The binder covered a face of an MmcQ/YjbR family DNA-binding protein from Bacteroidota, where strands and loops presented nonpolar and aromatic side chains among lysines and arginines. It was an 80-residue, three-helix minibinder whose first helix made most of the contacts. All structures and outcomes here were computed by structure prediction, and none was measured in an assay.

Target sequence: MNIEQLRDICLSFPGVTEDVKWKDNLCFLVANKIFLMVGLDVSPTPGSFKVPQVDFNEVASMDGLQQAPYLARGQWIRTDNVENLSEEEWIHYAKQSYELIRSKLTKKLQRELEEMQ

Starting binder: SEEEEEEEEAHELLFAEKRISMLAAAQRNPGAAEEIFDSMFSMIEELAASKKFSPKSTKFFKASVSEEREKFRQKMAAQQ

Co-folded model of the target and the binder:
Amino acid sequence: MNIEQLRDICLSFPGVTEDVKWKDNLCFLVANKIFLMVGLDVSPTPGSFKVPQVDFNEVASMDGLQQAPYLARGQWIRTDNVENLSEEEWIHYAKQSYELIRSKLTKKLQRELEEMQ
Amino acid sequence: SEEEEEEEEAHELLFAEKRISMLAAAQRNPGAAEEIFDSMFSMIEELAASKKFSPKSTKFFKASVSEEREKFRQKMAAQQ
Repeated sequence: MNIEQLRDICLSFPGVTEDVKWKDNLCFLVANKIFLMVGLDVSPTPGSFKVPQVDFNEVASMDGLQQAPYLARGQWIRTDNVENLSEEEWIHYAKQSYELIRSKLTKKLQRELEEMQ
Repeated sequence: SEEEEEEEEAHELLFAEKRISMLAAAQRNPGAAEEIFDSMFSMIEELAASKKFSPKSTKFFKASVSEEREKFRQKMAAQQ
């Protein structure tokens, strides 16, 4: 799956915005909090997303997936190529990461996001 | 707070990914390496100033980038 398709998936969730940080780091955000990022200046294109802490060790052990660099605090997973995952896998992981971030927002913000659906 | 820690963690990851690509860029273009390392320090200062990095993370990433710059300089000196 390519980056344009991944972008379409992420932007389909309520209240998602995109931002490019430092010229070439594409970030997808809800309520100004990053839930998925891709590196546009590297080929092949890497991507990172958040997973539930209980799933971290299992997901980090899957083919083409690894813990994100630096902090192994148990929630961020990296693929070194967004094409390592299928469309179905990206829909699952992108939505899961989005929901992890959304679930920790204020109840008011969560209701506002629900009303966008 | 937990919200501040999560925001810091995301920005630590963002910088760590950027650091990987910038180190690769320095290797491809040694003539620009010092400017690339200076840019990494400037990014760390930006993150610290905006409170996206704690003092602990700021110190860690500055040390990490300094170590890589020194390794790069030693490699260049050995090739002369």

Each mutant was built on the baseline, the best design up to that point, and compared with it. Mutated residues belonged to the binder, and the partners named for them belonged to the target.

The first mutant combined E2N, A10R and F61M. Glu2 had formed a salt bridge with Lys104, Ala10 had grazed Ile34, Met37 and Trp76, and Phe61 had rested on Tyr70. What this mutant did to predicted binding was reduce it sharply. No reliable pose emerged. Arginine may have been too long and charged for the nonpolar patch facing position 10, though the other mutations could have contributed.

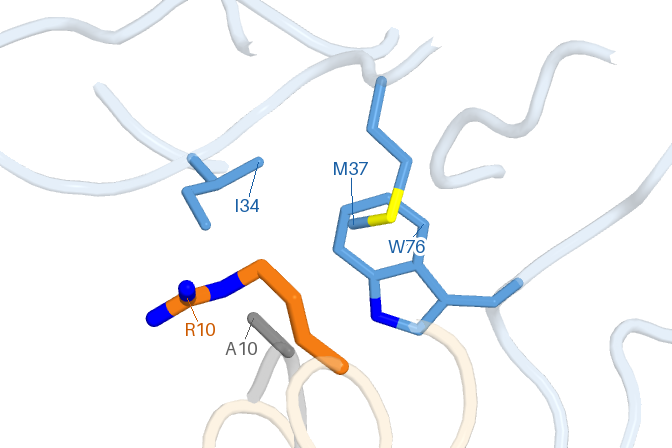
A10R laid onto the baseline pose near target Ile34, Met37 and Trp76, with the old side chain gray, the new one orange and target residues blue. These views use one predicted model apiece and draw its polar contacts as dashes; a bond that most other predictions lack is treated as absent in the text.

Next came E12W, E46N and F60L. Glu12 and Phe60 had both leaned on Tyr70, and Glu46 had hydrogen-bonded to Trp22. Binding was modelled for the trio, which hurt it. Trp12 lay against Leu71 and Ala72, but Asn46 and Leu60 made no lasting contact. The shorter side chains probably fell short of the target's aromatic rings.

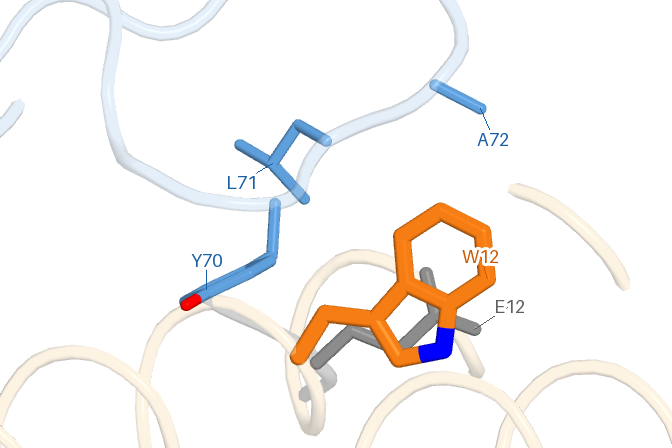
E12W beside target Tyr70, Leu71 and Ala72.

E6R, E12K and L14K were tested together. Glu6 had paired with Lys50 and Lys104, Glu12 had touched Tyr70, and Leu14 had nestled among Lys21, Trp22, Asn25 and Met37. Predicted binding after these mutations deteriorated severely, and the model could not place the binder with confidence. Added positive charge likely suited this lysine-rich surface poorly, especially in place of a well-enclosed leucine.

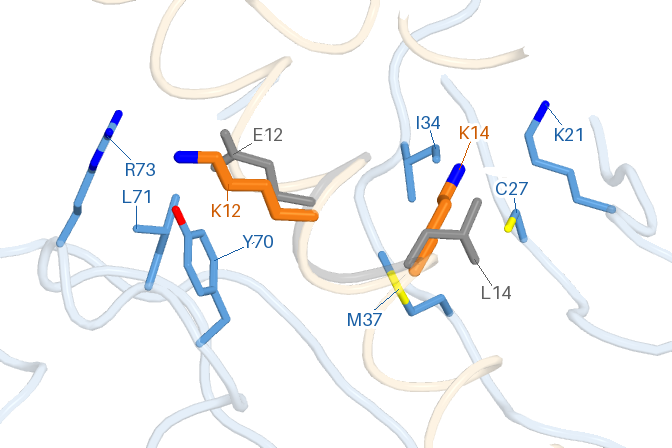
L14K and E12K laid onto the baseline pose, with target Lys21, Ile34, Met37, Tyr70 and Leu71.

F15I and E46Q changed two partners of Trp22: Phe15 had lain against it, and Glu46 had hydrogen-bonded to it. With both in place, the binder was predicted to underperform the baseline. Its pose was uncertain. Isoleucine lacks a flat ring and glutamine is a weaker acceptor than glutamate, so either may have loosened the hold on the tryptophan.

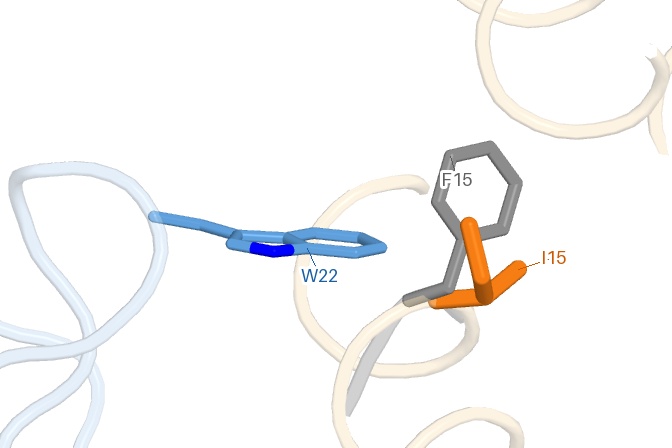
F15I next to target Trp22.

Another mutant carried L13E, F15M and M43R. Leu13 had sat among Met37, Ala68, Pro69 and Trp76, while Phe15 and Met43 had flanked Trp22. In the prediction, the set appeared to impair binding greatly, leaving no dependable pose. A plausible cause was the cost of putting charges at two nonpolar contacts.

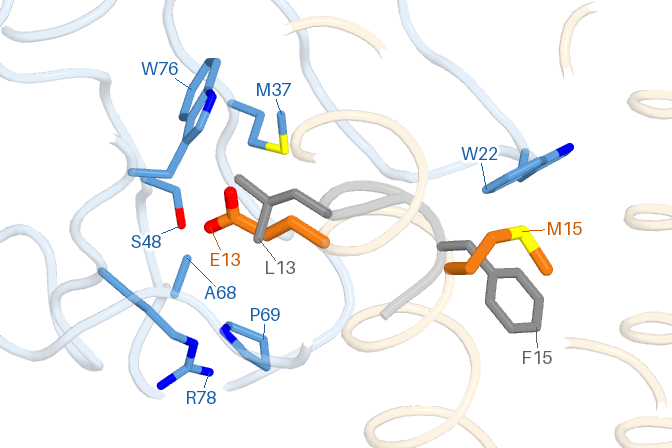
L13E and F15M laid onto the baseline pose, with target Trp22, Met37, Pro69 and Trp76.

E9W, S21N and F61L followed. Glu9 had contacted Leu71, Arg73 and Trp76, Ser21 had hydrogen-bonded to Asp41, and Phe61 had met Tyr70. Basically, these pushed computed binding downward. Asn21 kept the hydrogen bond and reached Val42, but Trp9 held only Arg73, and both Leu61 and the binder's Phe60 lost Tyr70. Tryptophan may have been too bulky at position 9, and the lost ring contacts may have added to the cost.

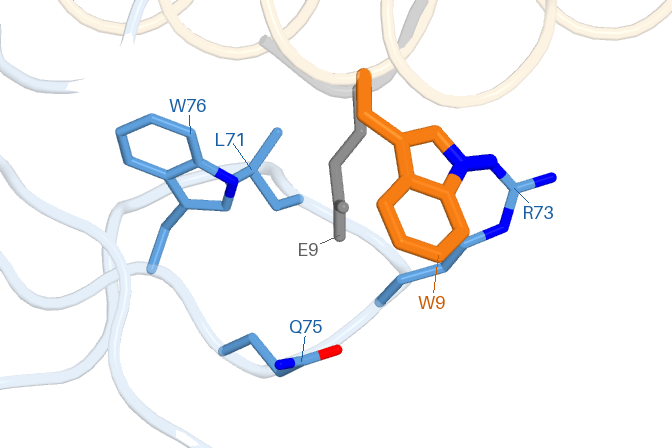
E9W with target Leu71, Arg73 and Trp76.

E3D and F60W altered Glu3, which had a salt bridge to Lys33, and Phe60, which lay on Tyr70. What the pair did to predicted binding was essentially nothing. Asp3 only brushed Lys33, and Trp60 stayed on Tyr70. This suggested that the salt bridge mattered little and that a larger ring was tolerated at position 60.

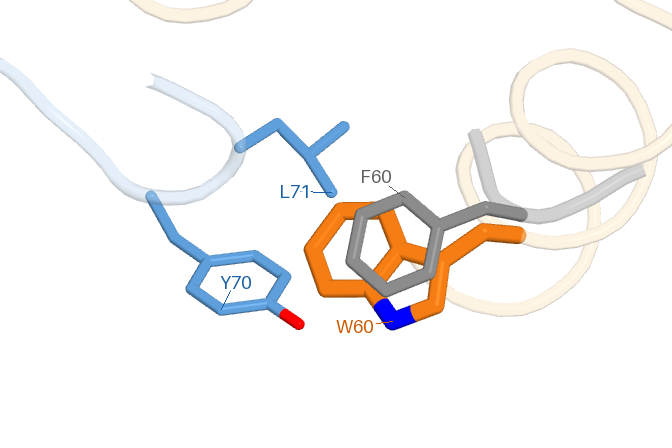
F60W beside target Tyr70 and Leu71.

L14H came with A16W. Leu14 had occupied the site lined by Lys21, Trp22, Asn25 and Met37, and Ala16 had sat against Pro69. Binding was computed for the pair, which hurt it badly. No trustworthy pose was found. Histidine may have been too polar for the leucine's site, or tryptophan too large for the alanine's.

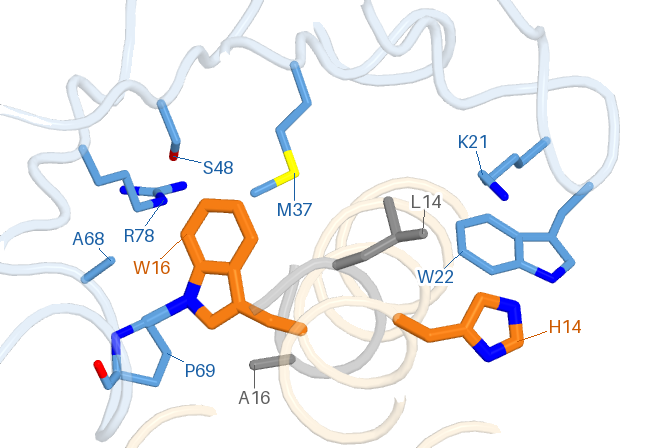
L14H and A16W with target Lys21, Trp22, Met37 and Pro69.

F60R was made alone, replacing a ring that had rested on Tyr70. Predicted binding after F60R improved. Arg60 hydrogen-bonded to the backbone of Tyr70 and lay against Ala72, while the binder's Glu6 and Glu9 formed new salt bridges with Lys33 and Lys50. Arginine's reach and hydrogen-bond donors likely suited this loop. F60R entered the baseline.

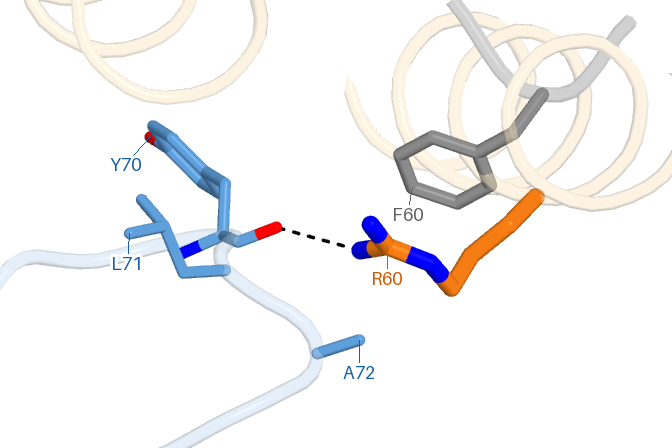
F60R with target Tyr70, Leu71 and Ala72.

E12M and S64D were tried next. Glu12 now only skimmed Leu71 and Ala72, and Ser64 had no stable partner. With these in place, the binder was predicted to outperform the baseline. Met12 settled against Leu71, and Asp64 lightly touched Tyr70. A flexible nonpolar chain seemed a good match for the leucine, although neither mutation was tested alone. Both were kept.

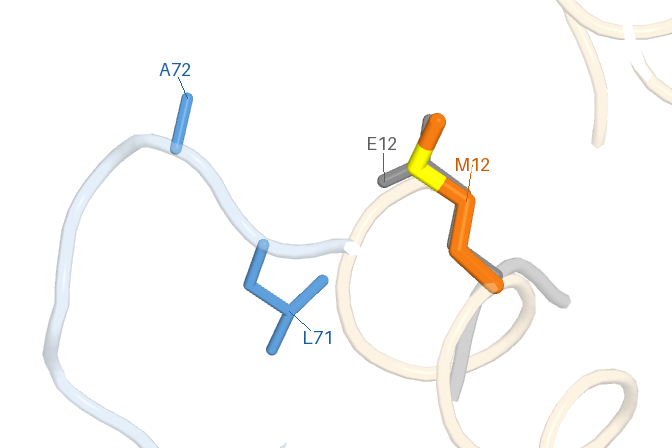
E12M beside target Leu71 and Ala72.

G31S, D64H and M76A involved Asp64, at the fringe of Tyr70, and Gly31 and Met76, which had no consistent target contact. The combination appeared to impair predicted binding. His64 leaned on Tyr70, while the other two positions stayed out of the interface. The contacts did not explain the decline.

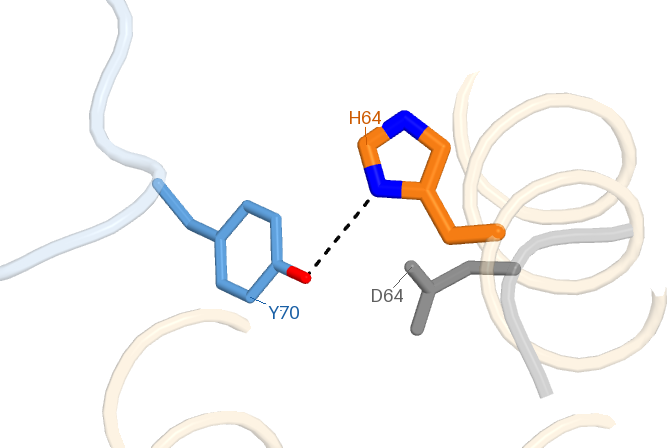
D64H next to target Tyr70.

R60K and F61G changed neighbors facing Tyr70, which Arg60 touched only lightly in this baseline and Phe61 more fully. Basically, they pushed predicted binding far downward, and the pose became unreliable. Glycine removed the ring and tends to destabilize helices, which offered a likely reason, though lysine may also have been a poor substitute for arginine.

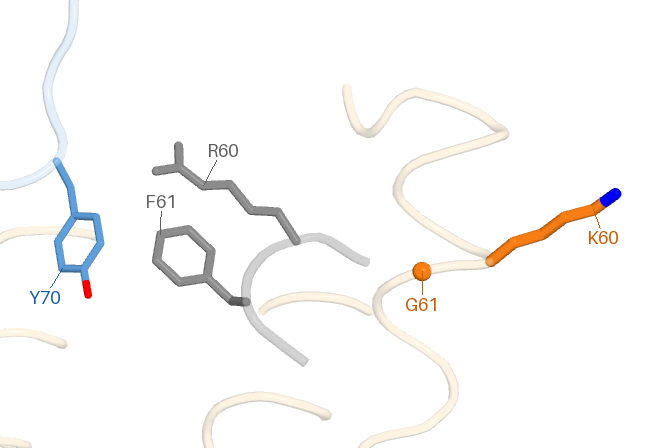
F61G and R60K laid onto the baseline pose at target Tyr70.

E6L and L47I replaced Glu6, salt-bridged to Lys104, and Leu47, which lay against Trp22. What they did to modelled binding was reduce it. Both new side chains kept those neighbors, but the salt bridge was gone. The binder's Leu13 also lost Ala68 and Pro69, and its Lys18 lost a hydrogen bond to the Trp22 backbone. Contacts gained elsewhere apparently did not compensate.

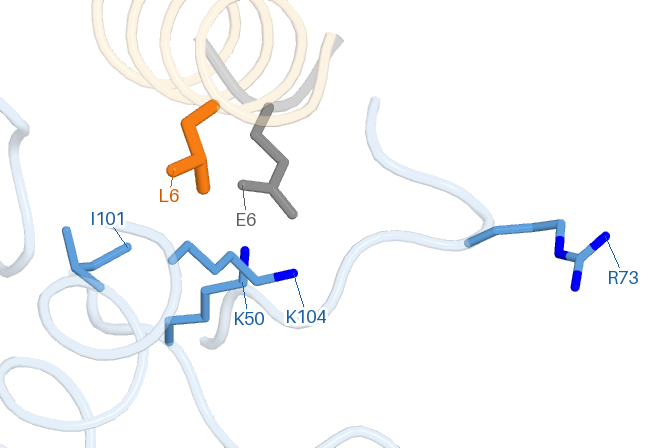
E6L with target Lys50, Ile101 and Lys104.

K18L, L47M and R60L were combined. Lys18 had touched Trp22, hydrogen-bonded to its backbone and formed salt bridges with Asp24 and Asp41. Leu47 had also met Trp22, and Arg60 had grazed Tyr70. Binding was predicted for this mutant, and the mutations hurt it greatly. Leu18 and Met47 still touched Trp22, but Leu60 had no steady partner. Losing the lysine's polar bonds at an acidic spot was a plausible contributor.

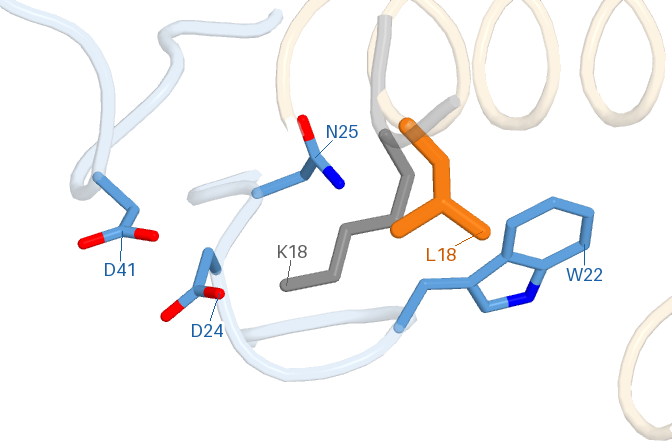
K18L with target Trp22, Asp24 and Asp41.

E3N, L14V and R19L came next. Glu3 had paired with Lys33, Leu14 had sat among Lys21, Trp22, Asn25 and Met37, and Arg19 had hydrogen-bonded to Tyr70. Computed binding after these mutations deteriorated. Asn3 hardly reached Lys33, Val14 lost Met37, and Leu19 made a nonpolar contact with Tyr70. Valine may have underfilled its site, and the binder's salt bridges to Lys104 also disappeared.

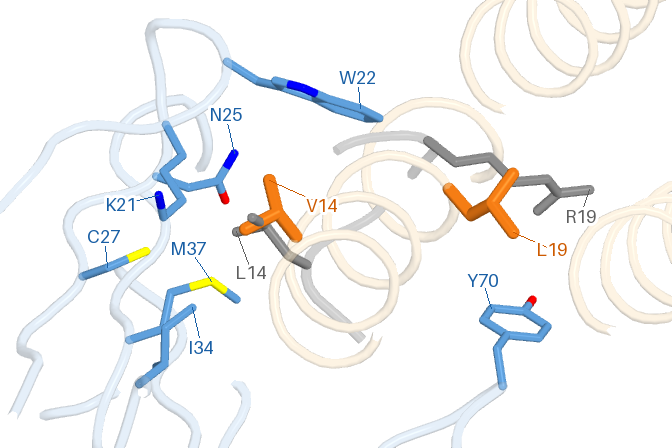
L14V and R19L with target Lys21, Trp22, Asn25, Met37 and Tyr70.

A10L, R19M and L23V formed another mutant. Ala10 had been in slight contact with Met37 and Trp76, Arg19 had hydrogen-bonded to Tyr70, and Leu23 had no regular partner. With all three in place, the binder was expected to outperform the baseline. The pose shifted: Leu10 met Ile34, Met19 lay on Tyr70, and Val23 brushed that ring. Leucine plausibly filled nonpolar space that alanine had left open, though the shift made credit hard to assign. All three were carried forward.

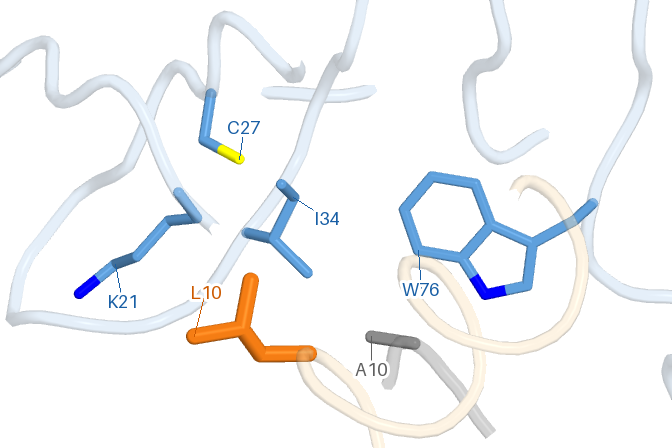
A10L with target Lys21, Cys27, Ile34 and Trp76.

E6W, E9I and S21Q were introduced together. Glu6 now paired with Lys33, Glu9 had a salt bridge to Lys50 and a hydrogen bond to Trp76, and Ser21 had no lasting contact. The set appeared to improve predicted binding. Trp6 spread over Lys33, Ile34 and Ile101, Ile9 lay against Trp76, and Gln21 reached Val42. The binder's Glu2 took up a salt bridge with Lys33. Broader nonpolar contact probably outweighed the lost polar bonds, and all three joined the baseline.

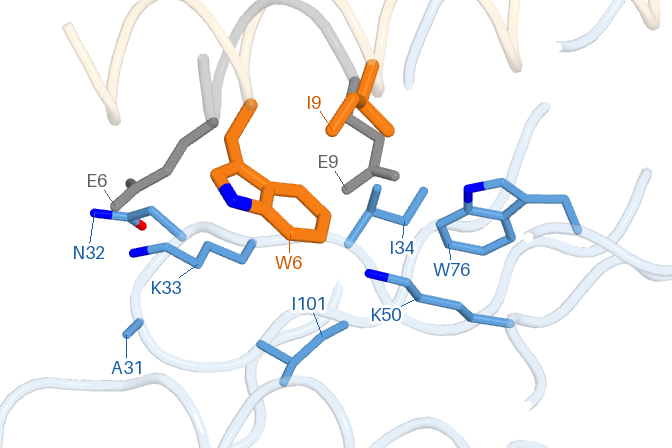
E6W and E9I with target Lys33, Ile34, Lys50, Trp76 and Ile101.

L14M, F15Y and K18V all bordered Trp22. Leu14 had also contacted Lys21, Asn25 and Met37, Phe15 had lain against the tryptophan, and Lys18 by now only grazed it. Basically, the trio pushed predicted binding steeply downward. Met14 kept the same partners, Tyr15 and Val18 both met Trp22, and the binder's Glu17 lost Met37. So little change in contacts did not account for so large a drop.

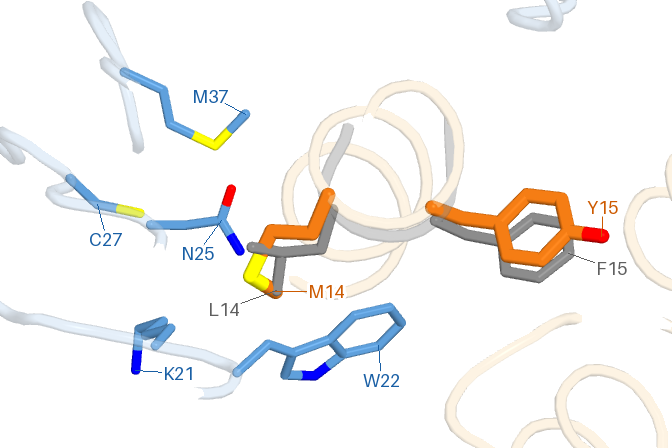
L14M and F15Y with target Lys21, Trp22, Asn25 and Met37.

The best design overall carried E6W, E9I, A10L, E12M, R19M, S21Q, L23V, F60R and S64D. It was predicted to bind far better than the starting binder, with a confidently modelled interface.

Final binder: SEEEEWEEILHMLLFAEKMIQMVAAAQRNPGAAEEIFDSMFSMIEELAASKKFSPKSTKRFKADVSEEREKFRQKMAAQQ

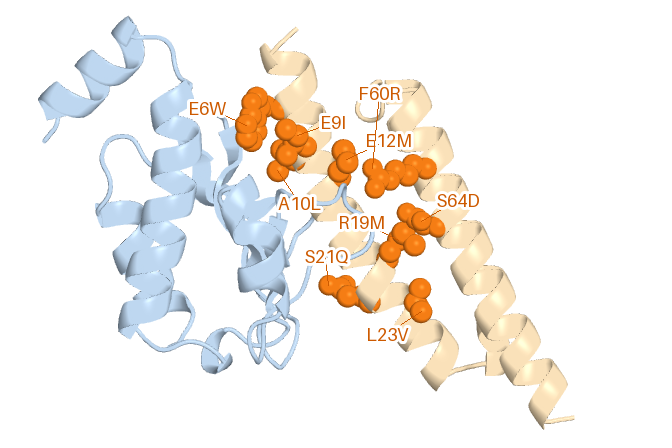
The whole final complex, with the target pale blue, the binder pale orange and side chains that differ from the start as orange spheres.

The predictions favored a nonpolar stripe along the binder's first helix. Trp6, Ile9, Leu10 and Leu13 together covered the target's Ile34, Met37, Trp76 and Ile101, with Met12 on Leu71. Side-chain size seemed to matter, since mutants with Leu6, Trp9 or Trp12 fared worse. The target's Trp22 was held by the binder's Leu14, Phe15, Met43 and Leu47, and every mutant that altered one of these lost ground, even with conservative replacements.

Around the target's Tyr70, the predictions favored the binder's small Ala16, flexible Met19 and aromatic Phe61, with Asp64 alongside and Glu68 supplying a hydrogen bond. Arginine at position 60, which ended up against the target's Ala72, was the only mutation shown to help on its own, so the other preferences rested on groups of changes. The binder's Glu2 and Glu17 provided salt bridges to the target's Lys33 and Arg78.

The predictions argued against charges at binder positions 10, 13, 14 and 43, and against adding positive charge near the target's lysines. They favored keeping Glu46, Lys18 and the ring at position 61 in the binder, and leaving the nonpolar side chains around the target's Trp22 as they were.